A leucine on one of the target's helices was the landmark of this site, with the starting binder's first helix resting against it. The target was a UspA domain-containing protein from Actinomyces, possibly a single domain of it, and the binder was a 63-residue minibinder.

Target: MAIVLSYHGNRESEAALQEALRLADVRRTSVVVVLARRESEDDARTAEDAEELLWSHLRHADIPFEIRHTQHEQEVADAVLDAAEEISADLIVLGLRPGGSGRTTVGPNASRILLDAPCPVVTTTTHR

Starting binder: MDYEDLTLDEFVEALVERFRERAKERGISDDDLVEIFSDFLEAFRENDSVVLINPDGLDFEVL

Here is the predicted structure of the unmutated complex.
Amino acid sequence: MAIVLSYHGNRESEAALQEALRLADVRRTSVVVVLARRESEDDARTAEDAEELLWSHLRHADIPFEIRHTQHEQEVADAVLDAAEEISADLIVLGLRPGGSGRTTVGPNASRILLDAPCPVVTTTTHR
Amino acid sequence: MDYEDLTLDEFVEALVERFRERAKERGISDDDLVEIFSDFLEAFRENDSVVLINPDGLDFEVL
Repeated sequence: MAIVLSYHGNRESEAALQEALRLADVRRTSVVVVLARRESEDDARTAEDAEELLWSHLRHADIPFEIRHTQHEQEVADAVLDAAEEISADLIVLGLRPGGSGRTTVGPNASRILLDAPCPVVTTTTHR
Repeated sequence: MDYEDLTLDEFVEALVERFRERAKERGISDDDLVEIFSDFLEAFRENDSVVLINPDGLDFEVL
């Protein structure tokens, strides 16, 4: 029994991390964290911060975990869906960013995960 | 240049297409599906977390 989390270190994925840790504790499961890596200037800077933030949370969590890095050419959705199938995940957790008013969108990786998941998907936001 | 962000309407349409046959087995019309998934998006905006897709059923749950 395991949870797959999509994480990039931004606000929506931070909320997703907290929810995944909370669910794993309640369900007594492990978490496989798929850490997204991208080449862009924002992705490169965020990747360093994201991994450090991730470790700061995980080192204090009493929950078994594994961190998986996406390959340079790998789409995040593929990494998440592949991990979920491989471990027979019970749940996928991801953050969704509601857009600005009147322009909310669902990104291509999020939409693929939501449409193709082999298990339920928990979504989170940072409303507060 | 092929950016594939979905608007909310497009995402609801994709969800309806994905689950239409399962919904028909339960007597749920396409119009009902649109309402169900639109209600999910409204709940998503109002709550910290929801389960959107359940392979065993057409439902969502506020956590």

All structures and binding effects here were computed, and none has been tested experimentally.

## Step 1: Ser49

If Ser49 were changed to Asp, binding would probably be compromised. The serine, in a binder loop, had hydrogen-bonded to target Glu19, whereas the variant found no reliable pose. Trading a hydroxyl for a carboxylate next to another acid likely introduced repulsion. The starting binder remained the working design.

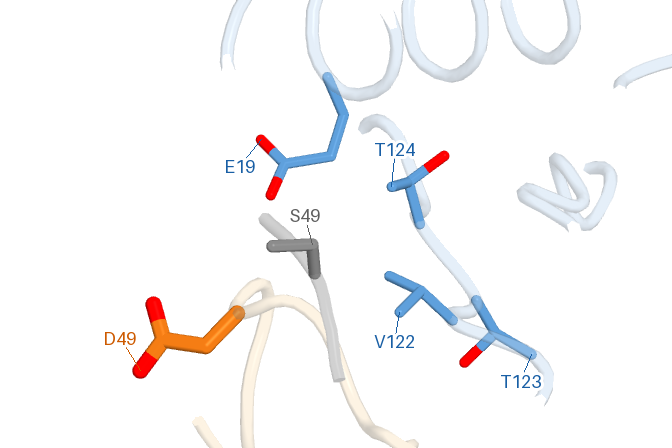
Ser49 to Asp near target Glu19 and Thr123, with the old side chain gray, the new one orange and target residues blue. Here and below, any dashes link polar atoms that lie close in one sampled model; the discussion ignores those that don't recur across predictions.

## Step 2: Glu4, Phe11, Phe44 and Leu52

The thing to know about Glu4 to Arg, Phe11 to Leu, Phe44 to Ile and Leu52 to Glu is that together they strengthened the predicted interaction. Position 4 only grazed target Pro108 either way. Leu11 kept the phenylalanine's packing on target Val106 and Ser111 but exchanged Leu114 for Leu115. Ile44 stayed against target Leu96, lost Thr123 and moved its backbone hydrogen bond from His127 to Thr125.

On the binder's strand, Leu52 had touched target Leu114 and paired with Val121's backbone. Glu52 instead formed a salt bridge with target Arg27 and lay against Pro120 and Val122. Binder Val50 also lost its backbone pairing with target Thr123, suggesting a shift in strand register. No single replacement could be credited, and all four entered the working design.

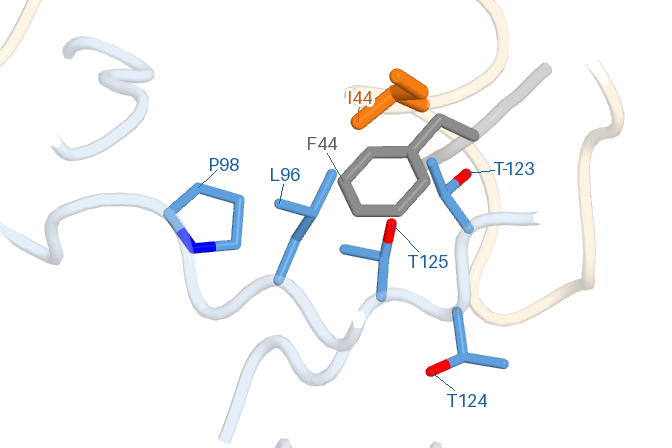
Phe44 to Ile beside target Leu96, Thr123 and Thr125.

## Step 3: Leu11

What was modeled here was Leu11 to Tyr, and it appeared to impair binding severely. The leucine, on the first helix, had nestled against target Val106, Ser111 and Leu115; tyrosine gave no dependable pose. Phenylalanine had fitted here in the starting binder, so burying a hydroxyl seemed a likelier problem than ring size. Leu11 stayed.

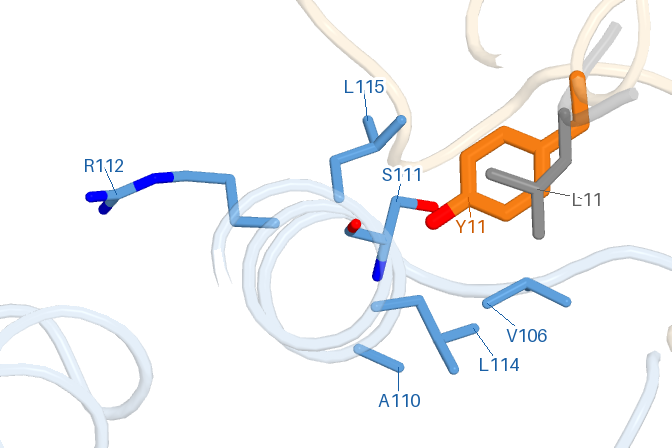
Leu11 to Tyr, laid onto the earlier pose, near target Val106, Ser111 and Leu115.

## Step 4: Leu6, Val50 and Pro55

With Leu6 to Phe, Val50 to Ile and Pro55 to Ala, the modeled binder appeared to hold the target less tightly. Among these loop residues, Phe6 kept the backbone bond to target Val106 and added packing on Ser111. Ile50 still touched target Glu19 but lost Val122, and Ala55 gave up the proline's contacts with target Cys119 and Pro120. The lost packing may have outweighed the gain, though the effects were inseparable. None was kept.

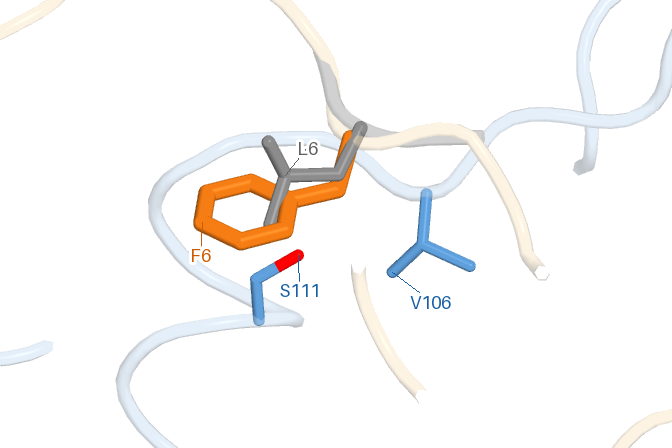
Leu6 to Phe beside target Val106 and Ser111.

## Step 5: Arg18

If Arg18 were changed to Leu, binding would probably be badly compromised. From the first helix, the arginine had packed on target Leu115, hydrogen-bonded to its backbone and formed a salt bridge with Asp116. The variant could not be placed with confidence. Leucine could supply nonpolar surface but neither polar interaction, which plausibly explained the loss. Arg18 remained.

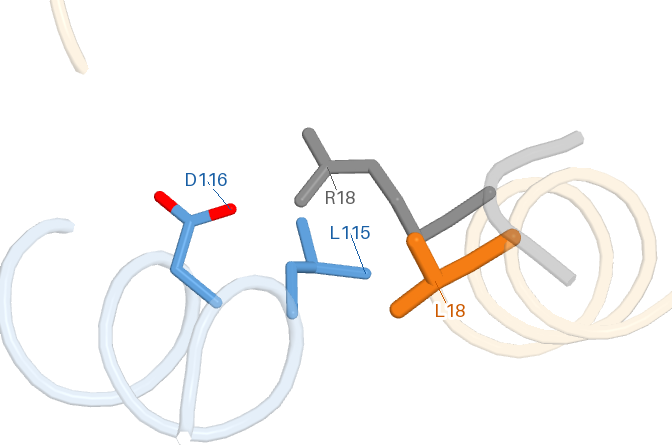
Arg18 to Leu next to target Leu115 and Asp116.

## Step 6: Ile53

The thing to know about Ile53 to Arg is that it sharply weakened the predicted interaction. This strand residue had paired with the backbone of target Val121 and leaned on that residue. With arginine, no convincing pose emerged, presumably because a charge was poorly accommodated in such nonpolar surroundings. The replacement was dropped.

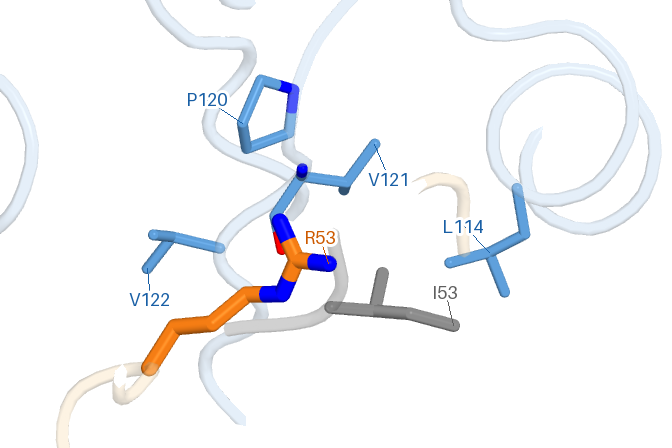
Arg in place of Ile53, laid onto the earlier pose, near target Leu114 and Val121.

## Step 7: Val50

Modeled next was Val50 to Pro, and it appeared to enhance binding. Both residues packed on target Glu19, but proline touched Thr124 instead of Val122. Elsewhere, binder Asp5 gained a salt bridge to target Arg97 and binder Ile44 reached target Thr123, while binder Leu8 lost a backbone bond to target Thr104. The ring may have steadied the loop leading into the strand. Pro50 joined the working design.

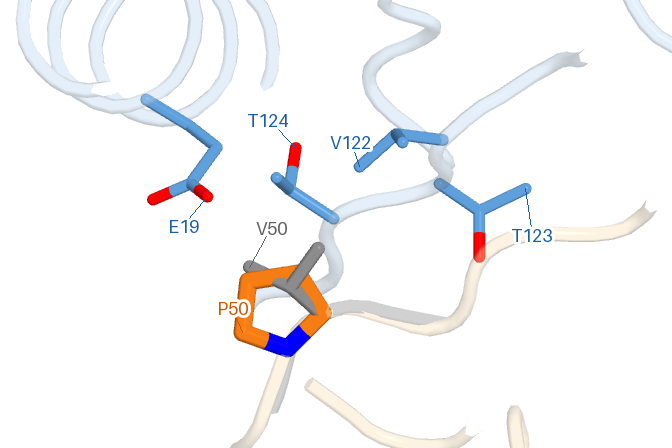
Val50 to Pro beside target Glu19, Val122 and Thr124.

## Step 8: Tyr3, Asp5, Leu11 and Ala14

With Tyr3 to Phe, Asp5 to Ser, Leu11 to Gln and Ala14 to Glu, the binder was predicted to bind far less tightly. Tyr3 had only brushed target Pro108, but Asp5 had engaged target Arg97 and Thr105. Leu11 and Ala14 had rested on target Val106 and Leu115, respectively. The variant had no trustworthy pose. Losing a salt bridge or making the helix face polar could each have contributed, and all four replacements were discarded.

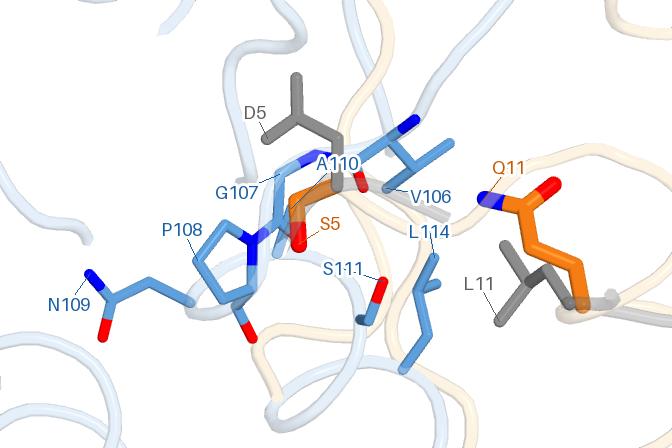
Asp5 to Ser and Leu11 to Gln, laid onto the earlier pose, near target Val106, Pro108 and Ser111.

## Step 9: Glu52

If Glu52 were shortened to Asp, binding would probably suffer greatly. The glutamate had reached target Arg27 while lying across Pro120 and Val122; aspartate left the pose uncertain. Since uncharged leucine had earlier supported a complex, the trouble was plausibly a charge held too close to nonpolar residues, on a side chain less suited to a strand. Glu52 stayed.

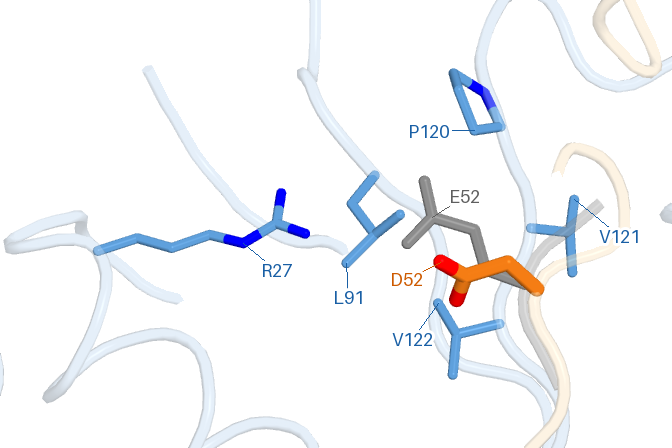
Glu52 to Asp near target Arg27, Pro120 and Val122.

## Step 10: Phe19

The thing to know about Phe19 to Trp is that it left the predicted interaction essentially alone. The phenylalanine, on the first helix, had skimmed target Leu115, and tryptophan merely skimmed both Leu114 and Leu115. The position seemed too peripheral for a larger ring to matter, and Phe19 was retained.

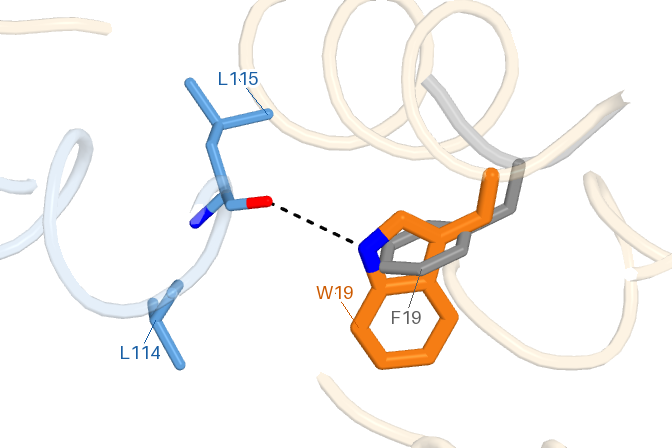
Phe19 to Trp near target Leu114 and Leu115.

## Step 11: Val51

The case modeled here was Val51 to Ile, which appeared to enhance binding. This strand position made the same backbone hydrogen bonds with target Thr123 before and after, so the contacts did not explain the gain. Isoleucine may have filled space better while keeping the beta branching that suits strands. It was carried forward.

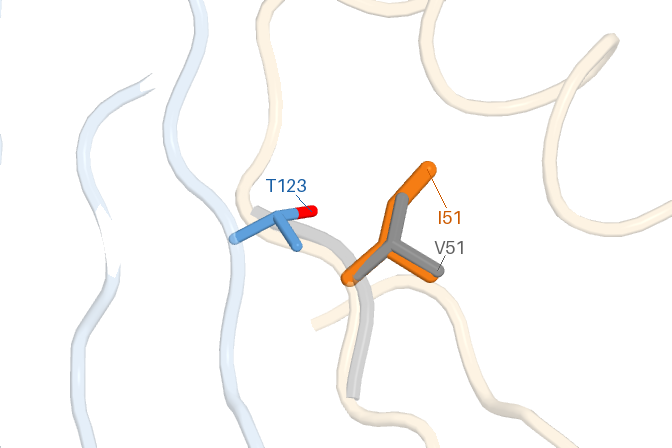
Val51 to Ile beside target Thr123.

## Step 12: Ile44

With Ile44 to Ser, the binder was expected to bind much less tightly. From the second helix, isoleucine had packed on target Leu96 and Thr123, its backbone bonding to His127. Serine yielded no credible pose. Phenylalanine and isoleucine had both covered this patch, suggesting that it needed nonpolar bulk. Ile44 was kept.

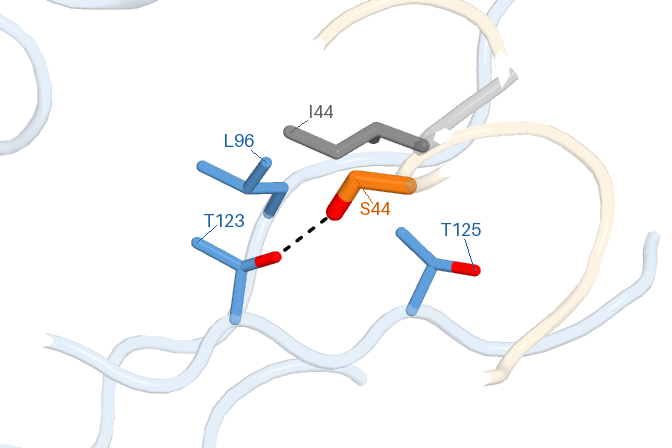
Ile44 to Ser near target Leu96, Thr123 and Thr125.

## Step 13: Ile51

If Ile51 were changed to Met, binding would probably be severely compromised. The backbone bonds to target Thr123 survived and binder Leu11 regained target Leu115, but binder Ile44 and Asn47 lost their hydrogen bonds to target His127. Unlike valine and isoleucine, flexible methionine lacks a beta branch and may have braced this region less well. Ile51 remained.

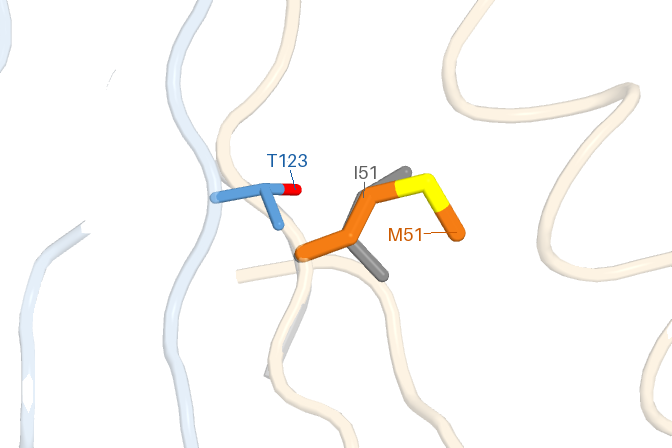
Ile51 to Met beside target Thr123.

## Step 14: Leu8

The thing to know about Leu8 to Ala is that predicted binding hardly changed. Early in the first helix, leucine had packed on target Thr104, whereas alanine made no lasting contact. Backbone bonds from binder Leu6 to target Val106 and from binder Ile44 to target His127 also disappeared. The contacts did not explain why this cost so little. The working design kept Leu8.

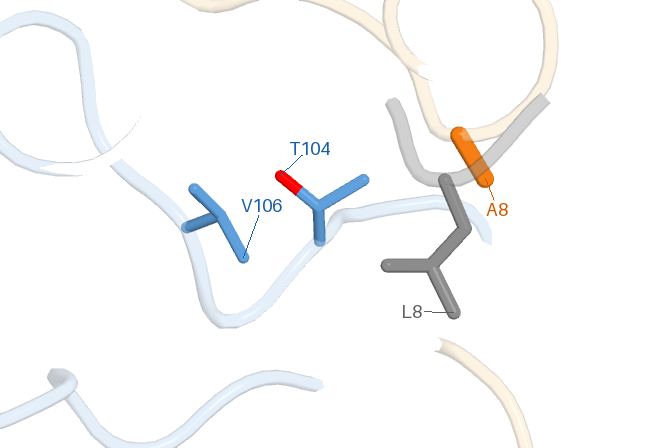
Leu8 to Ala near target Thr104 and Val106.

## Step 15: Ile53

What was modeled in this case was Ile53 to Phe, and it appeared to enhance binding. Phenylalanine preserved the backbone pairing with target Val121 but lost isoleucine's packing there, and binder Leu6 lost its bond to target Val106. The contacts thus left the gain unexplained, although a ring, unlike arginine, would keep this spot nonpolar. Phe53 was adopted.

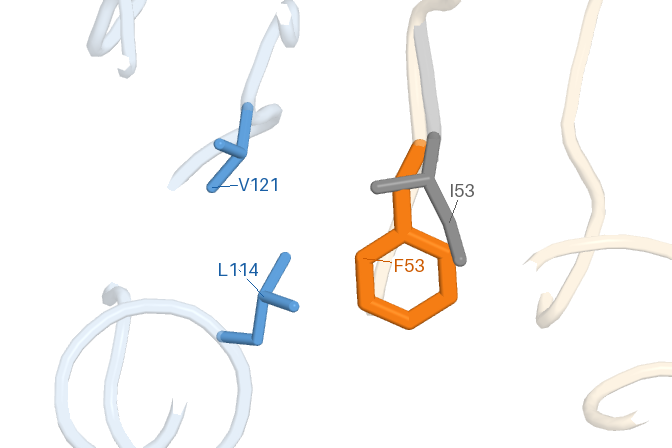
Ile53 to Phe near target Leu114 and Val121.

## Step 16: Ala14, Glu42 and Asn47

With Ala14 to Leu, Glu42 to Lys and Asn47 to Gly, the modeled binder appeared to bind more tightly. Leu14 offered a larger nonpolar side chain to target Leu115, which alanine had already touched. Position 42, on the second helix, made no steady contact either way, and Gly47 kept the loop's backbone bond to target His127. Binder Leu6 regained its bond to target Val106, and binder Ile44 bonded to target Thr125. Credit could not be apportioned, and all three replacements were kept.

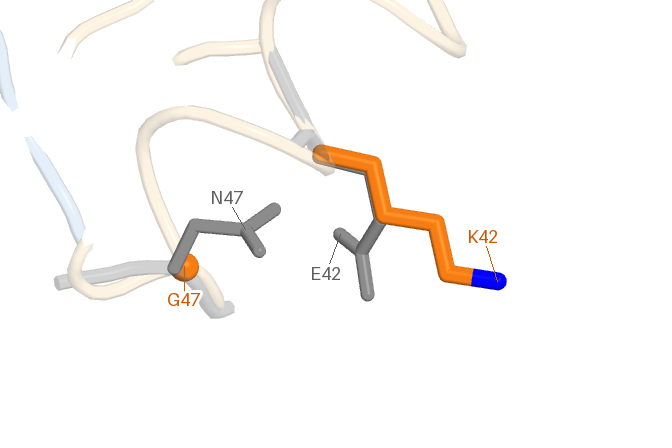
Asn47 to Gly and Glu42 to Lys, with no target residue close enough to be drawn.

## What the target wants

The design from step 16 was the best overall, with a confidently modeled interface and predicted binding far better than at the start.

Final binder: MDYRDLTLDELVELLVERFRERAKERGISDDDLVEIFSDFLKAIREGDSPIEFNPDGLDFEVL

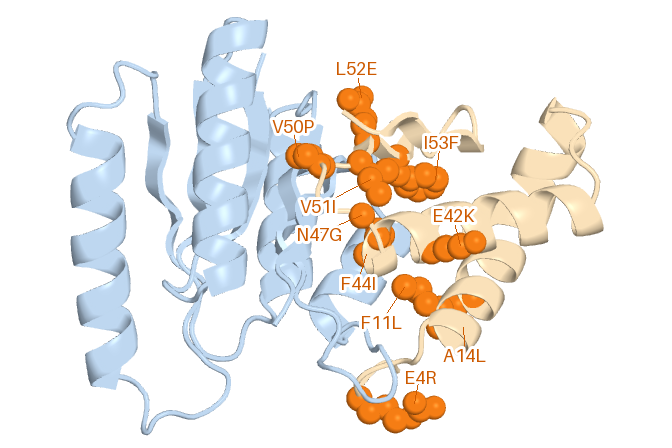
The final complex, with the target pale blue, the binder pale orange and side chains that differ from the start as orange spheres.

The predictions favored a binder strand pairing with target Thr123 and Val121, with beta-branched Ile at 51 and nonpolar Phe at 53, preceded by Pro50. Between those strand positions, Glu52 had the length to reach target Arg27.

On the first helix, they favored nonpolar side chains at binder positions 11, 14 and 15 against target Val106, Leu114 and Leu115, with Arg18 engaging target Leu115 and Asp116. On the second, position 44 called for hydrophobic bulk over target Leu96 and Thr123. Binder positions 8 and 19 tolerated the replacements tried.

The models argued against an acid at binder position 49 beside target Glu19, polar or charged groups at 11, 44 or 53, leucine at 18, methionine at 51 and the shorter acid at 52.